# Fitting a nanobody to GTP pyrophosphokinase YwaC

The surface this binder covers is made of helices and neighbouring loops, with aromatic and other nonpolar side chains lying among charged ones. It belongs to GTP pyrophosphokinase YwaC from Lachnospiraceae, and the binder is a nanobody of 115 residues.

Target sequence: MNEQLLKMNGLSVKILDMLSFESHLGMGYEFTTENIQTYLNDVAGVRIVCAFIYDIYMISDLITQQDDIKVIEIKDYIKNPKSNGYRSYHMIVEIPVFFAKGKTPMRVELQIRTNGMDFWATLEHQLRYKKGIEEMPGYDEISEEILHSARAIIEADNEMQRIKDKIGMFHEI

Starting nanobody: QLQLVESGGGLVQAGGSMRLSCAASRNIRGLLMGWHRQAPGKQRELVAKIFVTYEEYADSVKGRFTISRDNTKNTVYLQMNSLKVEDTAVYYCAAENFRRGEVYWGQGTQVTVSS

Predicted complex (target, then binder):
Amino acid sequence: MNEQLLKMNGLSVKILDMLSFESHLGMGYEFTTENIQTYLNDVAGVRIVCAFIYDIYMISDLITQQDDIKVIEIKDYIKNPKSNGYRSYHMIVEIPVFFAKGKTPMRVELQIRTNGMDFWATLEHQLRYKKGIEEMPGYDEISEEILHSARAIIEADNEMQRIKDKIGMFHEI
Amino acid sequence: QLQLVESGGGLVQAGGSMRLSCAASRNIRGLLMGWHRQAPGKQRELVAKIFVTYEEYADSVKGRFTISRDNTKNTVYLQMNSLKVEDTAVYYCAAENFRRGEVYWGQGTQVTVSS
Repeated sequence: MNEQLLKMNGLSVKILDMLSFESHLGMGYEFTTENIQTYLNDVAGVRIVCAFIYDIYMISDLITQQDDIKVIEIKDYIKNPKSNGYRSYHMIVEIPVFFAKGKTPMRVELQIRTNGMDFWATLEHQLRYKKGIEEMPGYDEISEEILHSARAIIEADNEMQRIKDKIGMFHEI
Repeated sequence: QLQLVESGGGLVQAGGSMRLSCAASRNIRGLLMGWHRQAPGKQRELVAKIFVTYEEYADSVKGRFTISRDNTKNTVYLQMNSLKVEDTAVYYCAAENFRRGEVYWGQGTQVTVSS
């Protein structure tokens, strides 16, 4: 338990240091512990929340460029959403984590999202929290309404990304 | 300085297919790559763009066109299927470096779709 917590702290420091260094080169804001959350479960996890859709892919690209990080698997649920409308970018990686006795590789699931995707995922999880919800009257309609809400979030993210691109492109032209 | 050279354009019959290529003079990793087109008498419009693996398409080409990239060859592709006469235009490759705020354009390649 204490060793696991030390590994999670080391993971948070590693991720934060990597993103903070690179953000001066591309993203325009500094990450803090509020943007990067680590959590304990059967698999070590890191949730990274960013502002724009392209930030997700920029972060993914930065991670794949790290010499000491091994990418095991990528699941792009933004490109291929889950059936309930869930969108996120998942990476399973091995990251070196430093202890007093040296570095240890740690298998980690990275979940990279926009603020909108995280908002939806958190609320959807709370709505589906209760056991047996799938058997309630009107569940099919509720499930479709939840899916519709995911599409609204996606459109908002896409629109804000289009606006950012227009501002950047107009400035250069 | 990044140079973009388009190839693969030409004449094709409606319903046909064509693949455009855009060769870059330098590494395109981390760049927003895209295809735009300009039909006679019209404004240049976005056709497709790709950032890392995230793809976007104009509504008029969704399901018919596919953008892809090969970073090892510094090349971006536009696979155009089920071509229509209204797809006739000069197609331009573009690259944007977000870190530097720089945008680069190719010279364009003509695509003509005949009925």

Numbering runs sequentially along each chain, without an antibody scheme. All structures and binding outcomes here are computed rather than measured.

At the start, binder R29 in CDR1 forms a salt bridge with target D61. In CDR2, binder F51, V52 and Y54 cover the helix bearing the target's own Y54 and Y57, while CDR3 reaches toward the target's C-terminal tail. Each candidate is built on, and compared with, the best design so far, called the template. Edited positions always belong to the binder.

## G101N and V103T

Does the G101N, V103T candidate show enhanced affinity over the starting design? Yes, predicted affinity is enhanced.

In CDR3, G101 only grazes target E172, whereas N101 rests against target G168 and F170. V103 lies against target E172, but T103 finds no lasting partner, and binder K49 loses its salt bridge to target D165. The new hold on the tail may outweigh these losses, though neither edit is tested alone. Both enter the template.

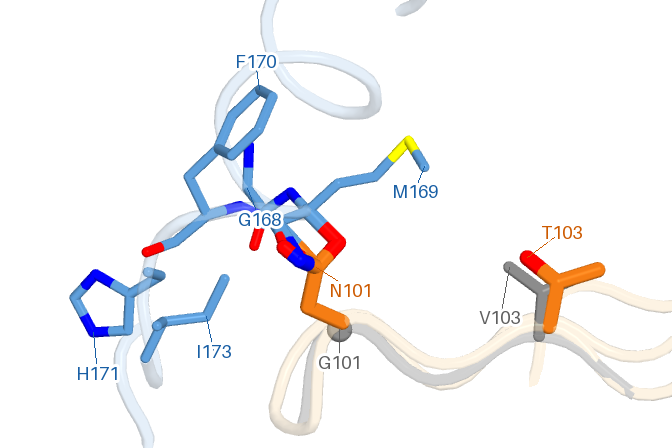
G101N and V103T near target G168, M169 and F170, with the old binder laid onto the new pose, old side chains gray, new ones orange and target residues blue. In every panel, a dashed line is a polar contact in that particular model; the discussion ignores those that don't recur across predictions.

## R29S and T53I

Does the R29S, T53I candidate outperform the template at binding? No, it is predicted to underperform badly.

In the template, R29 pairs with target D61 and leans on Q65, while T53 in CDR2 brushes target Y57 and Y89. The candidate cannot be placed reliably. Serine lacks arginine's reach and charge, a plausible cause, but T53I may contribute.

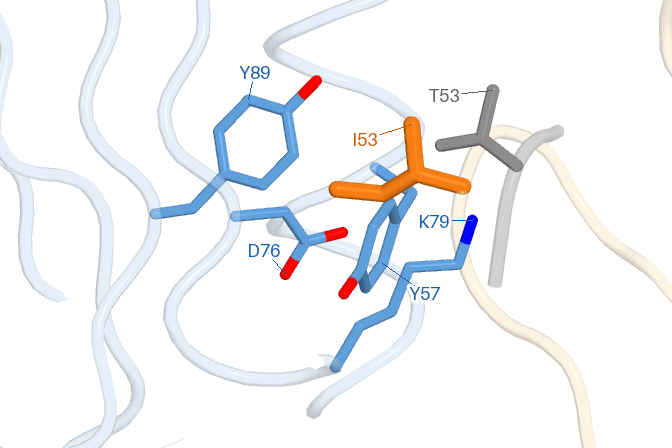
T53I laid onto the earlier pose, near target Y57, K79 and Y89.

## E96L

What happens to binding if we go with E96L? It is predicted to improve.

E96 in CDR3 has no steady partner, but leucine settles against target G168 and F170. The pose shifts: binder L32 now meets target D165 and F170, and framework H36 hydrogen-bonds to the backbone of target F170, although binder E55 loses its salt bridge to target K79. A nonpolar side chain probably suits the phenylalanine ring better than a carboxylate, which is costly to bury. L96 is carried forward.

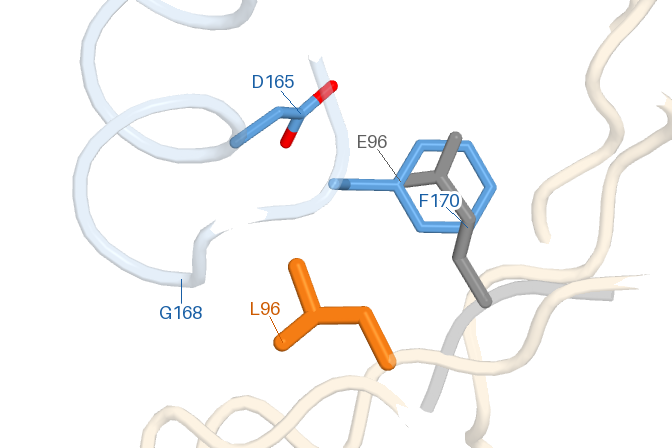
E96L beside target D165, G168 and F170.

## R29A, Y54T, F98Q and N101H

What do R29A, Y54T, F98Q and N101H do to binding? They greatly weaken predicted binding.

No dependable pose emerges. Alanine cannot keep the salt bridge to target D61. Also gone are the ring of binder Y54, which covers target I53, Y54, Y57, I78 and K79, and that of F98 in CDR3, which meets target Y54, K164 and D165. N101 only skims target I167 and G168, so it seems to have less to lose, but the blame cannot be apportioned.

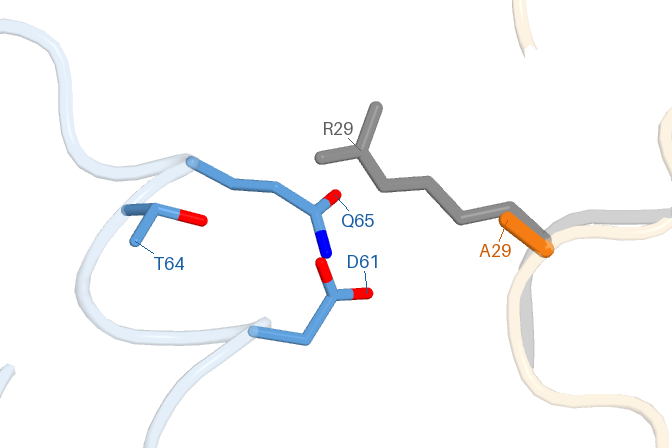
R29A laid onto the earlier pose, near target D61, T64 and Q65.

## T103I

Does T103I help or hurt? It hurts predicted binding.

In the current template, T103 lies against target F170 and hydrogen-bonds to the backbone of target G168 and F170. Isoleucine has no hydroxyl and rests on target M169 and E172 instead. Hydrogen bonds from binder H36 to target F170 and from binder K49 to target H171 also vanish. Threonine's hydroxyl appears to help position the tail.

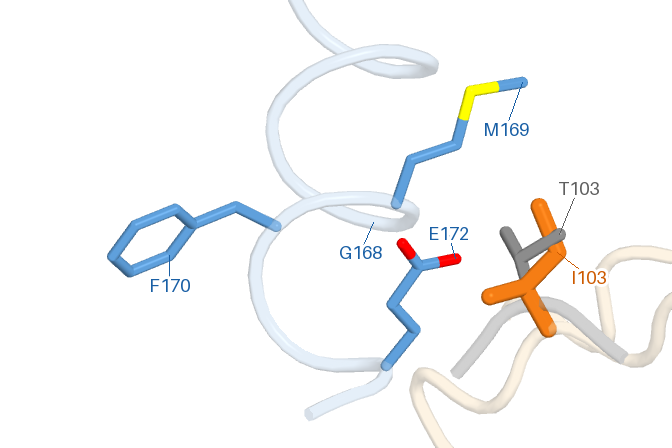
T103I with target G168, M169, F170 and E172.

## Y54R and L96R

Would one anticipate the Y54R, L96R candidate to bind less well than the template? Yes, far weaker binding is predicted.

R54 still lies along target I53, Y54 and Y57, trading contact with target I78 and K79 for a hydrogen bond to N158. R96 hardly reaches target G168 and M169, and lacks leucine's contact with F170. The pose moves, and binder L32 and H36 lose their respective packing and hydrogen bond to target F170. Returning a charge to position 96 is a likely cause, though Y54R may share it.

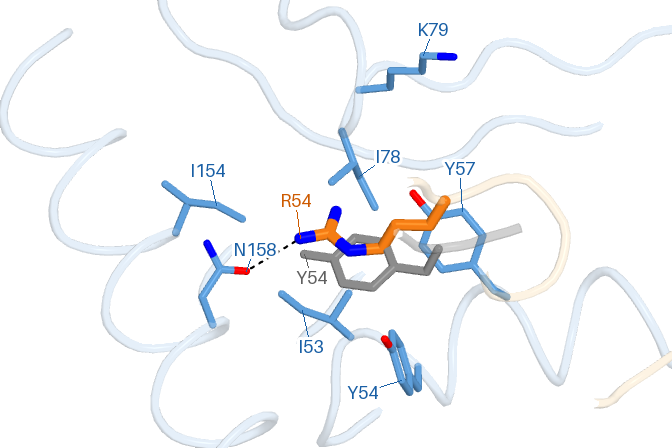
Y54R among target I53, Y54, Y57 and N158.

## E56D and F98M

Does the E56D, F98M candidate show enhanced affinity? No, its computed affinity is sharply diminished.

D56 in CDR2 forms a salt bridge to target R162 where E56 has no stable contact, and binder E55 regains target K79. But M98 keeps only target Y54, letting go of K164 and D165, and the shifted pose loosens the hold of binder L32 and H36 on target F170. Added salt bridges apparently cannot make up for the lost packing.

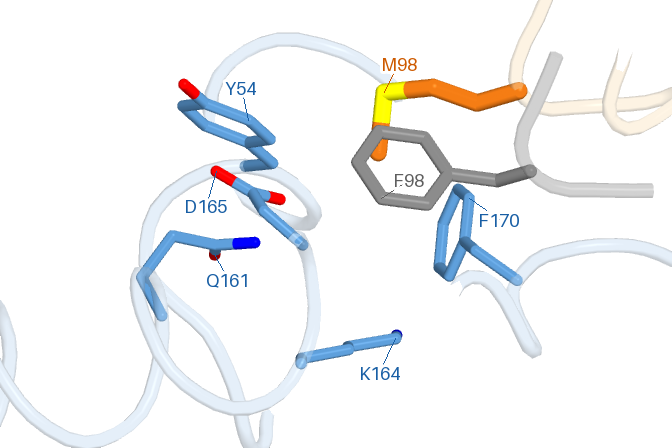
F98M near target Y54, K164 and D165.

## A94T

Does the A94T candidate outperform the template? No, it underperforms by a wide margin in the prediction.

A94, at the base of CDR3, sits against target F170. Threonine meets target M169 instead, and binder L32 and H36 both lose target F170. Since this edit stands alone, it suggests that the space around that ring cannot accommodate a larger, branched, polar side chain here.

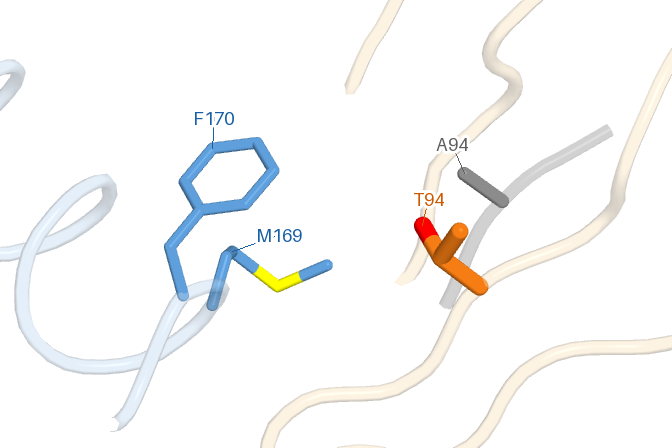
A94T beside target M169 and F170.

## R29H

What happens to binding if we go with R29H? Predicted binding gets much weaker.

Arginine's salt bridge to target D61 and its packing on Q65 dwindle to glancing contacts. Histidine is shorter and mostly neutral, so this isolated edit points to a need for reach, positive charge or both.

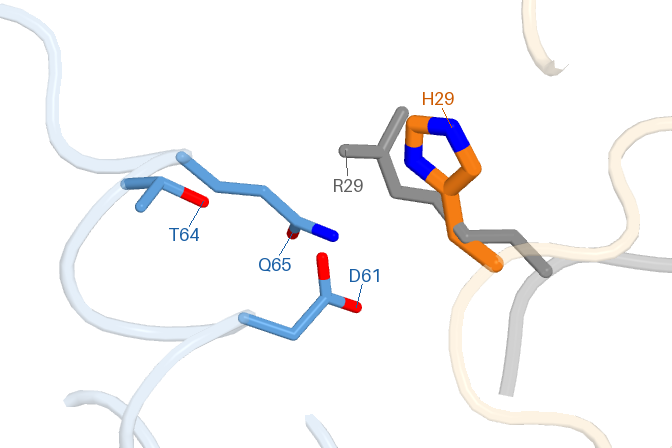
R29H with target D61, T64 and Q65.

## R29K and E55Y

What do R29K and E55Y do to binding? They weaken modelled binding severely.

The candidate has no trustworthy pose. Lysine keeps the charge but lacks the flat guanidinium group that arginine offers to target D61 and Q65, so charge alone may be insufficient. E55 has no steady contact in the template, yet a bulky tyrosine there could do harm of its own.

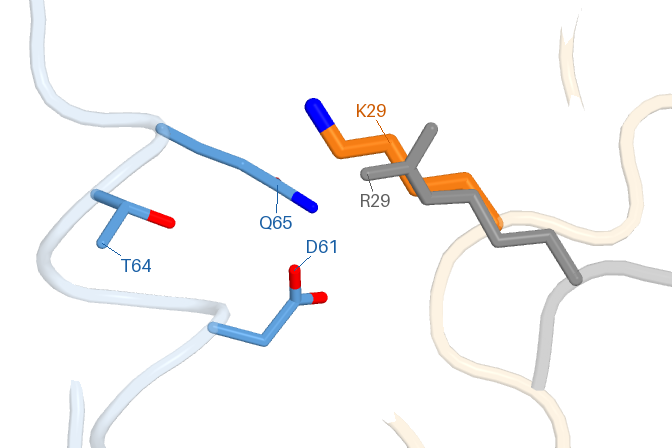
R29K near target D61, T64 and Q65.

## A95D and N101L

Do A95D and N101L help or hurt? They are predicted to hurt a great deal.

In CDR3, A95 lightly touches target F170, and N101 skims target I167 and G168. Neither replacement keeps a stable contact. As the pose shifts, binder L32 leaves target D165 and F170, and binder H36 loses its hydrogen bond. An acid so near the nonpolar seat of target F170 may be disruptive, though its effect is not separated from that of N101L.

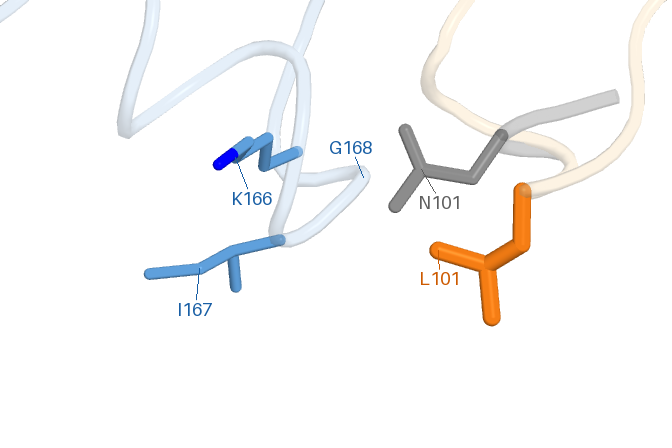
N101L near target K166, I167 and G168, with the old binder laid onto the new pose.

## M33V, N97D, N101K and T103G

Would one anticipate poorer binding with M33V, N97D, N101K and T103G? Yes, weaker binding is expected.

V33 in CDR1 loses methionine's faint touch on target F170, position 97 has no steady contact either way, and K101 merely grazes target G168. G103 makes a backbone hydrogen bond to target H171 but gives up threonine's bonds to G168 and F170. Binder L32 and H36 release target F170, while binder L96 and W105 pick up target M169. As with T103I, that looks like a poor exchange.

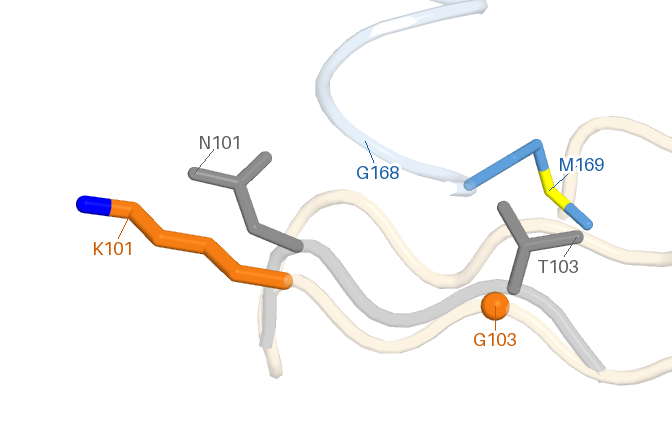
T103G and N101K near target G168 and M169, with the old binder laid onto the new pose.

## G30Y, T53S, Y54M and E102K

Does the G30Y, T53S, Y54M, E102K candidate show enhanced affinity? Yes, modelled affinity is enhanced.

G30 in CDR1 scarcely reaches target M58, whereas tyrosine spreads over target M58, D61 and L62 and hydrogen-bonds to D61. S53 keeps the backbone hydrogen bond to target K79 and bonds through its side chain too. M54 covers less than tyrosine, retaining target Y54 and Y57, and position 102 still only brushes target G168. Filling the space beside the helix with Y30 is an attractive explanation, but the gain belongs to the group. All four edits enter the template.

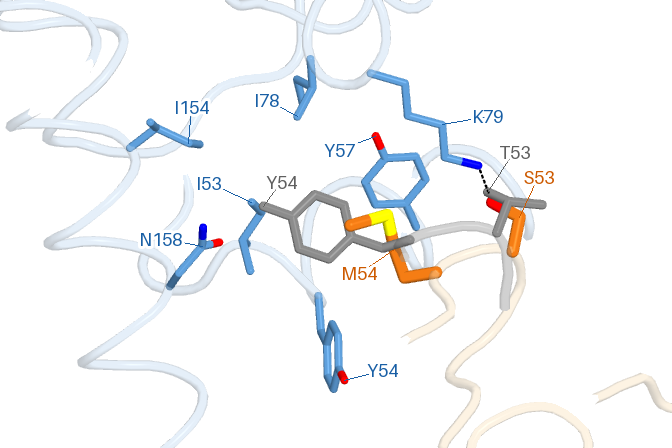
Y54M and T53S with target Y54, Y57, I78 and K79.

## S53T and R99K

Does the S53T, R99K candidate outperform the template? No, they are predicted to perform alike.

Threonine preserves serine's hydrogen bonding to target K79. In CDR3, R99 just skirts target G28, while K99 lies against target G26 with a backbone-to-backbone hydrogen bond. Binder L46 also gains target H171. These extra contacts bring no evident benefit, and the template stays as it is.

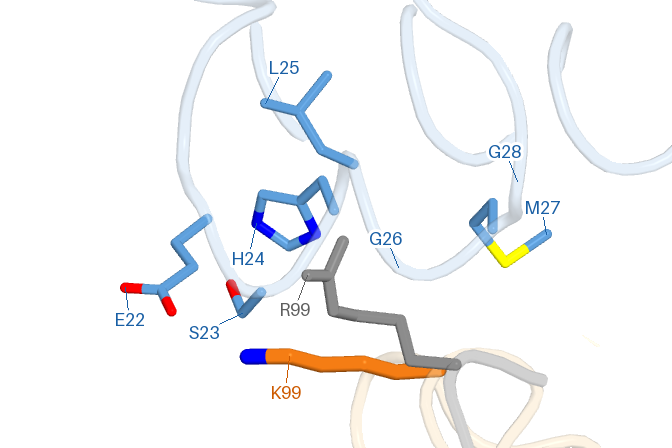
R99K beside target L25, G26, M27 and G28.

## S53T and N101K

What happens to binding if we go with S53T and N101K? It is predicted to get weaker.

T53 again holds target K79. N101 now rests on target I167, but lysine only grazes target I167 and G168, and binder K49 loses its hydrogen bond to target H171. Because S53T is tolerated alongside R99K, suspicion falls on N101K, although neither is tested alone.

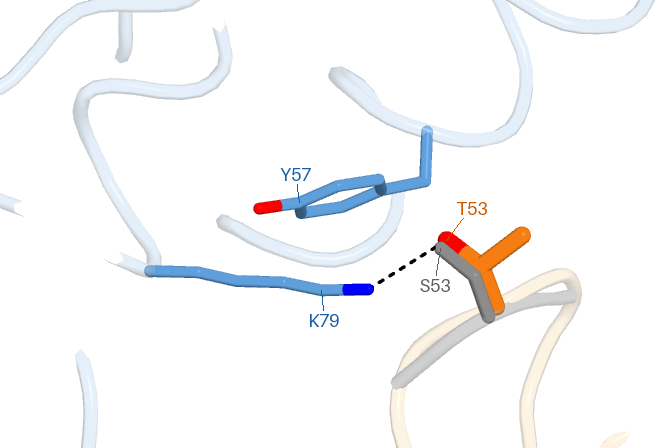
S53T with target Y57 and K79.

## M33W and L96V

What do M33W and L96V do to binding? They weaken it greatly in the computation.

L96 touches target D165, G168 and F170, whereas the shorter valine meets G168 and M169. With tryptophan, the faint contact at position 33 also moves from target F170 to M169. In the shifted pose, binder L32 and H36 follow to target M169, and L32 loses target Y54. Either size change could distort the seat for target F170.

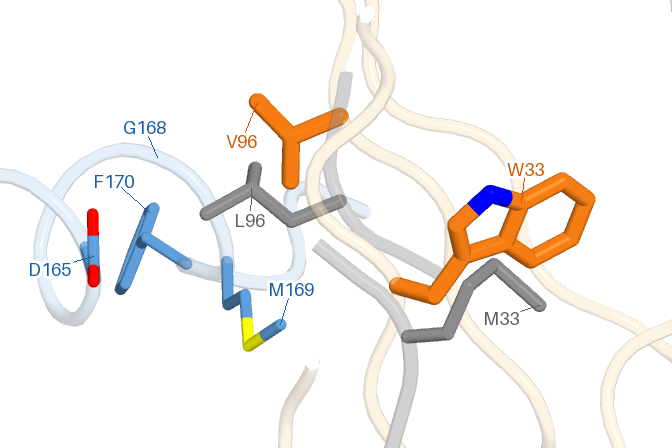
L96V and M33W near target D165, G168, M169 and F170.

## Y30L, L32M, F51I and T103Y

Do Y30L, L32M, F51I and T103Y help or hurt? They hurt predicted binding badly.

The candidate finds no convincing pose, so only the old contacts can guide us. Y30L removes the hydroxyl that bonds to target D61. L32M alters the link between target Y54, D165 and F170, F51I takes a ring off target Y54 and M58, and T103Y puts bulk where threonine fits against target G168 and F170. Any of these could contribute.

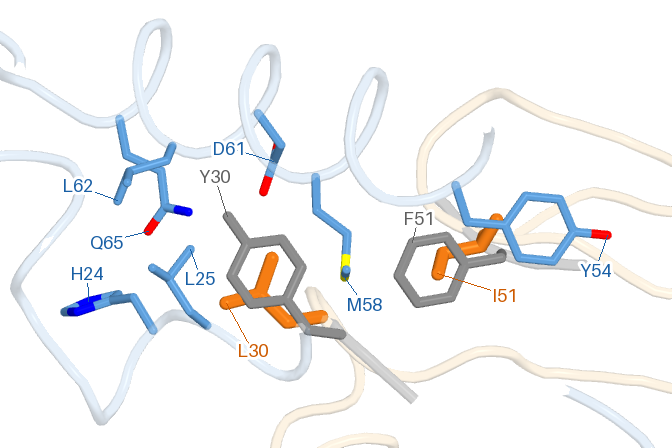
Y30L and F51I with target Y54, M58, D61 and L62.

## What this target wants

The best design overall carries G30Y, T53S, Y54M, E96L, G101N, E102K and V103T. It is predicted to bind far better than the start, with a confidently modelled interface.

Final nanobody: QLQLVESGGGLVQAGGSMRLSCAASRNIRYLLMGWHRQAPGKQRELVAKIFVSMEEYADSVKGRFTISRDNTKNTVYLQMNSLKVEDTAVYYCAALNFRRNKTYWGQGTQVTVSS

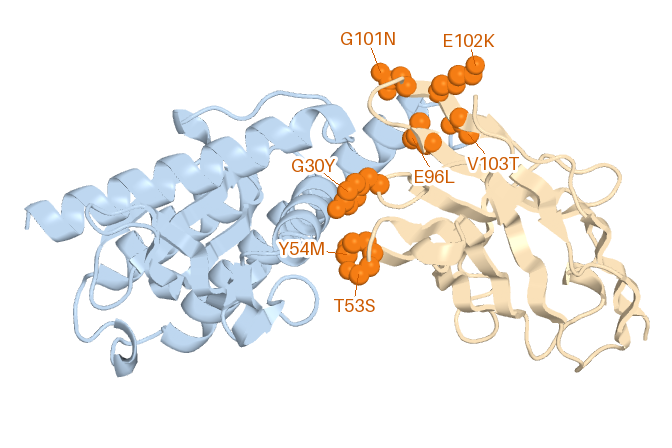
The final complex, with the target pale blue, the binder pale orange and side chains that differ from the start as orange spheres.

On the helix spanning target Y54 to Q65, the predictions favor a binder with arginine at 29 to pair with target D61, tyrosine at 30 beside it, and nonpolar side chains at 51, 52 and 54. A small hydroxyl side chain at binder position 53 suits target K79. Binder L32 and F98 bridge target Y54 and D165, and binder K49 supplies a countercharge for that aspartate.

At the tail, the predictions favor a snug seat for target F170. The binder builds it from a small alanine at 94, leucines at 32 and 96, and hydrogen bonds from H36 and T103 to the target backbone, with N101 resting on target I167.

They disfavor replacing binder R29, enlarging A94 or removing the hydroxyl of T103. Candidates with a charge at 95 or 96, or without the ring at 98, also fare worse, though mostly in company with other edits. New salt bridges or contacts with target M169 do not rescue predicted binding in any candidate that loosens its hold on target F170.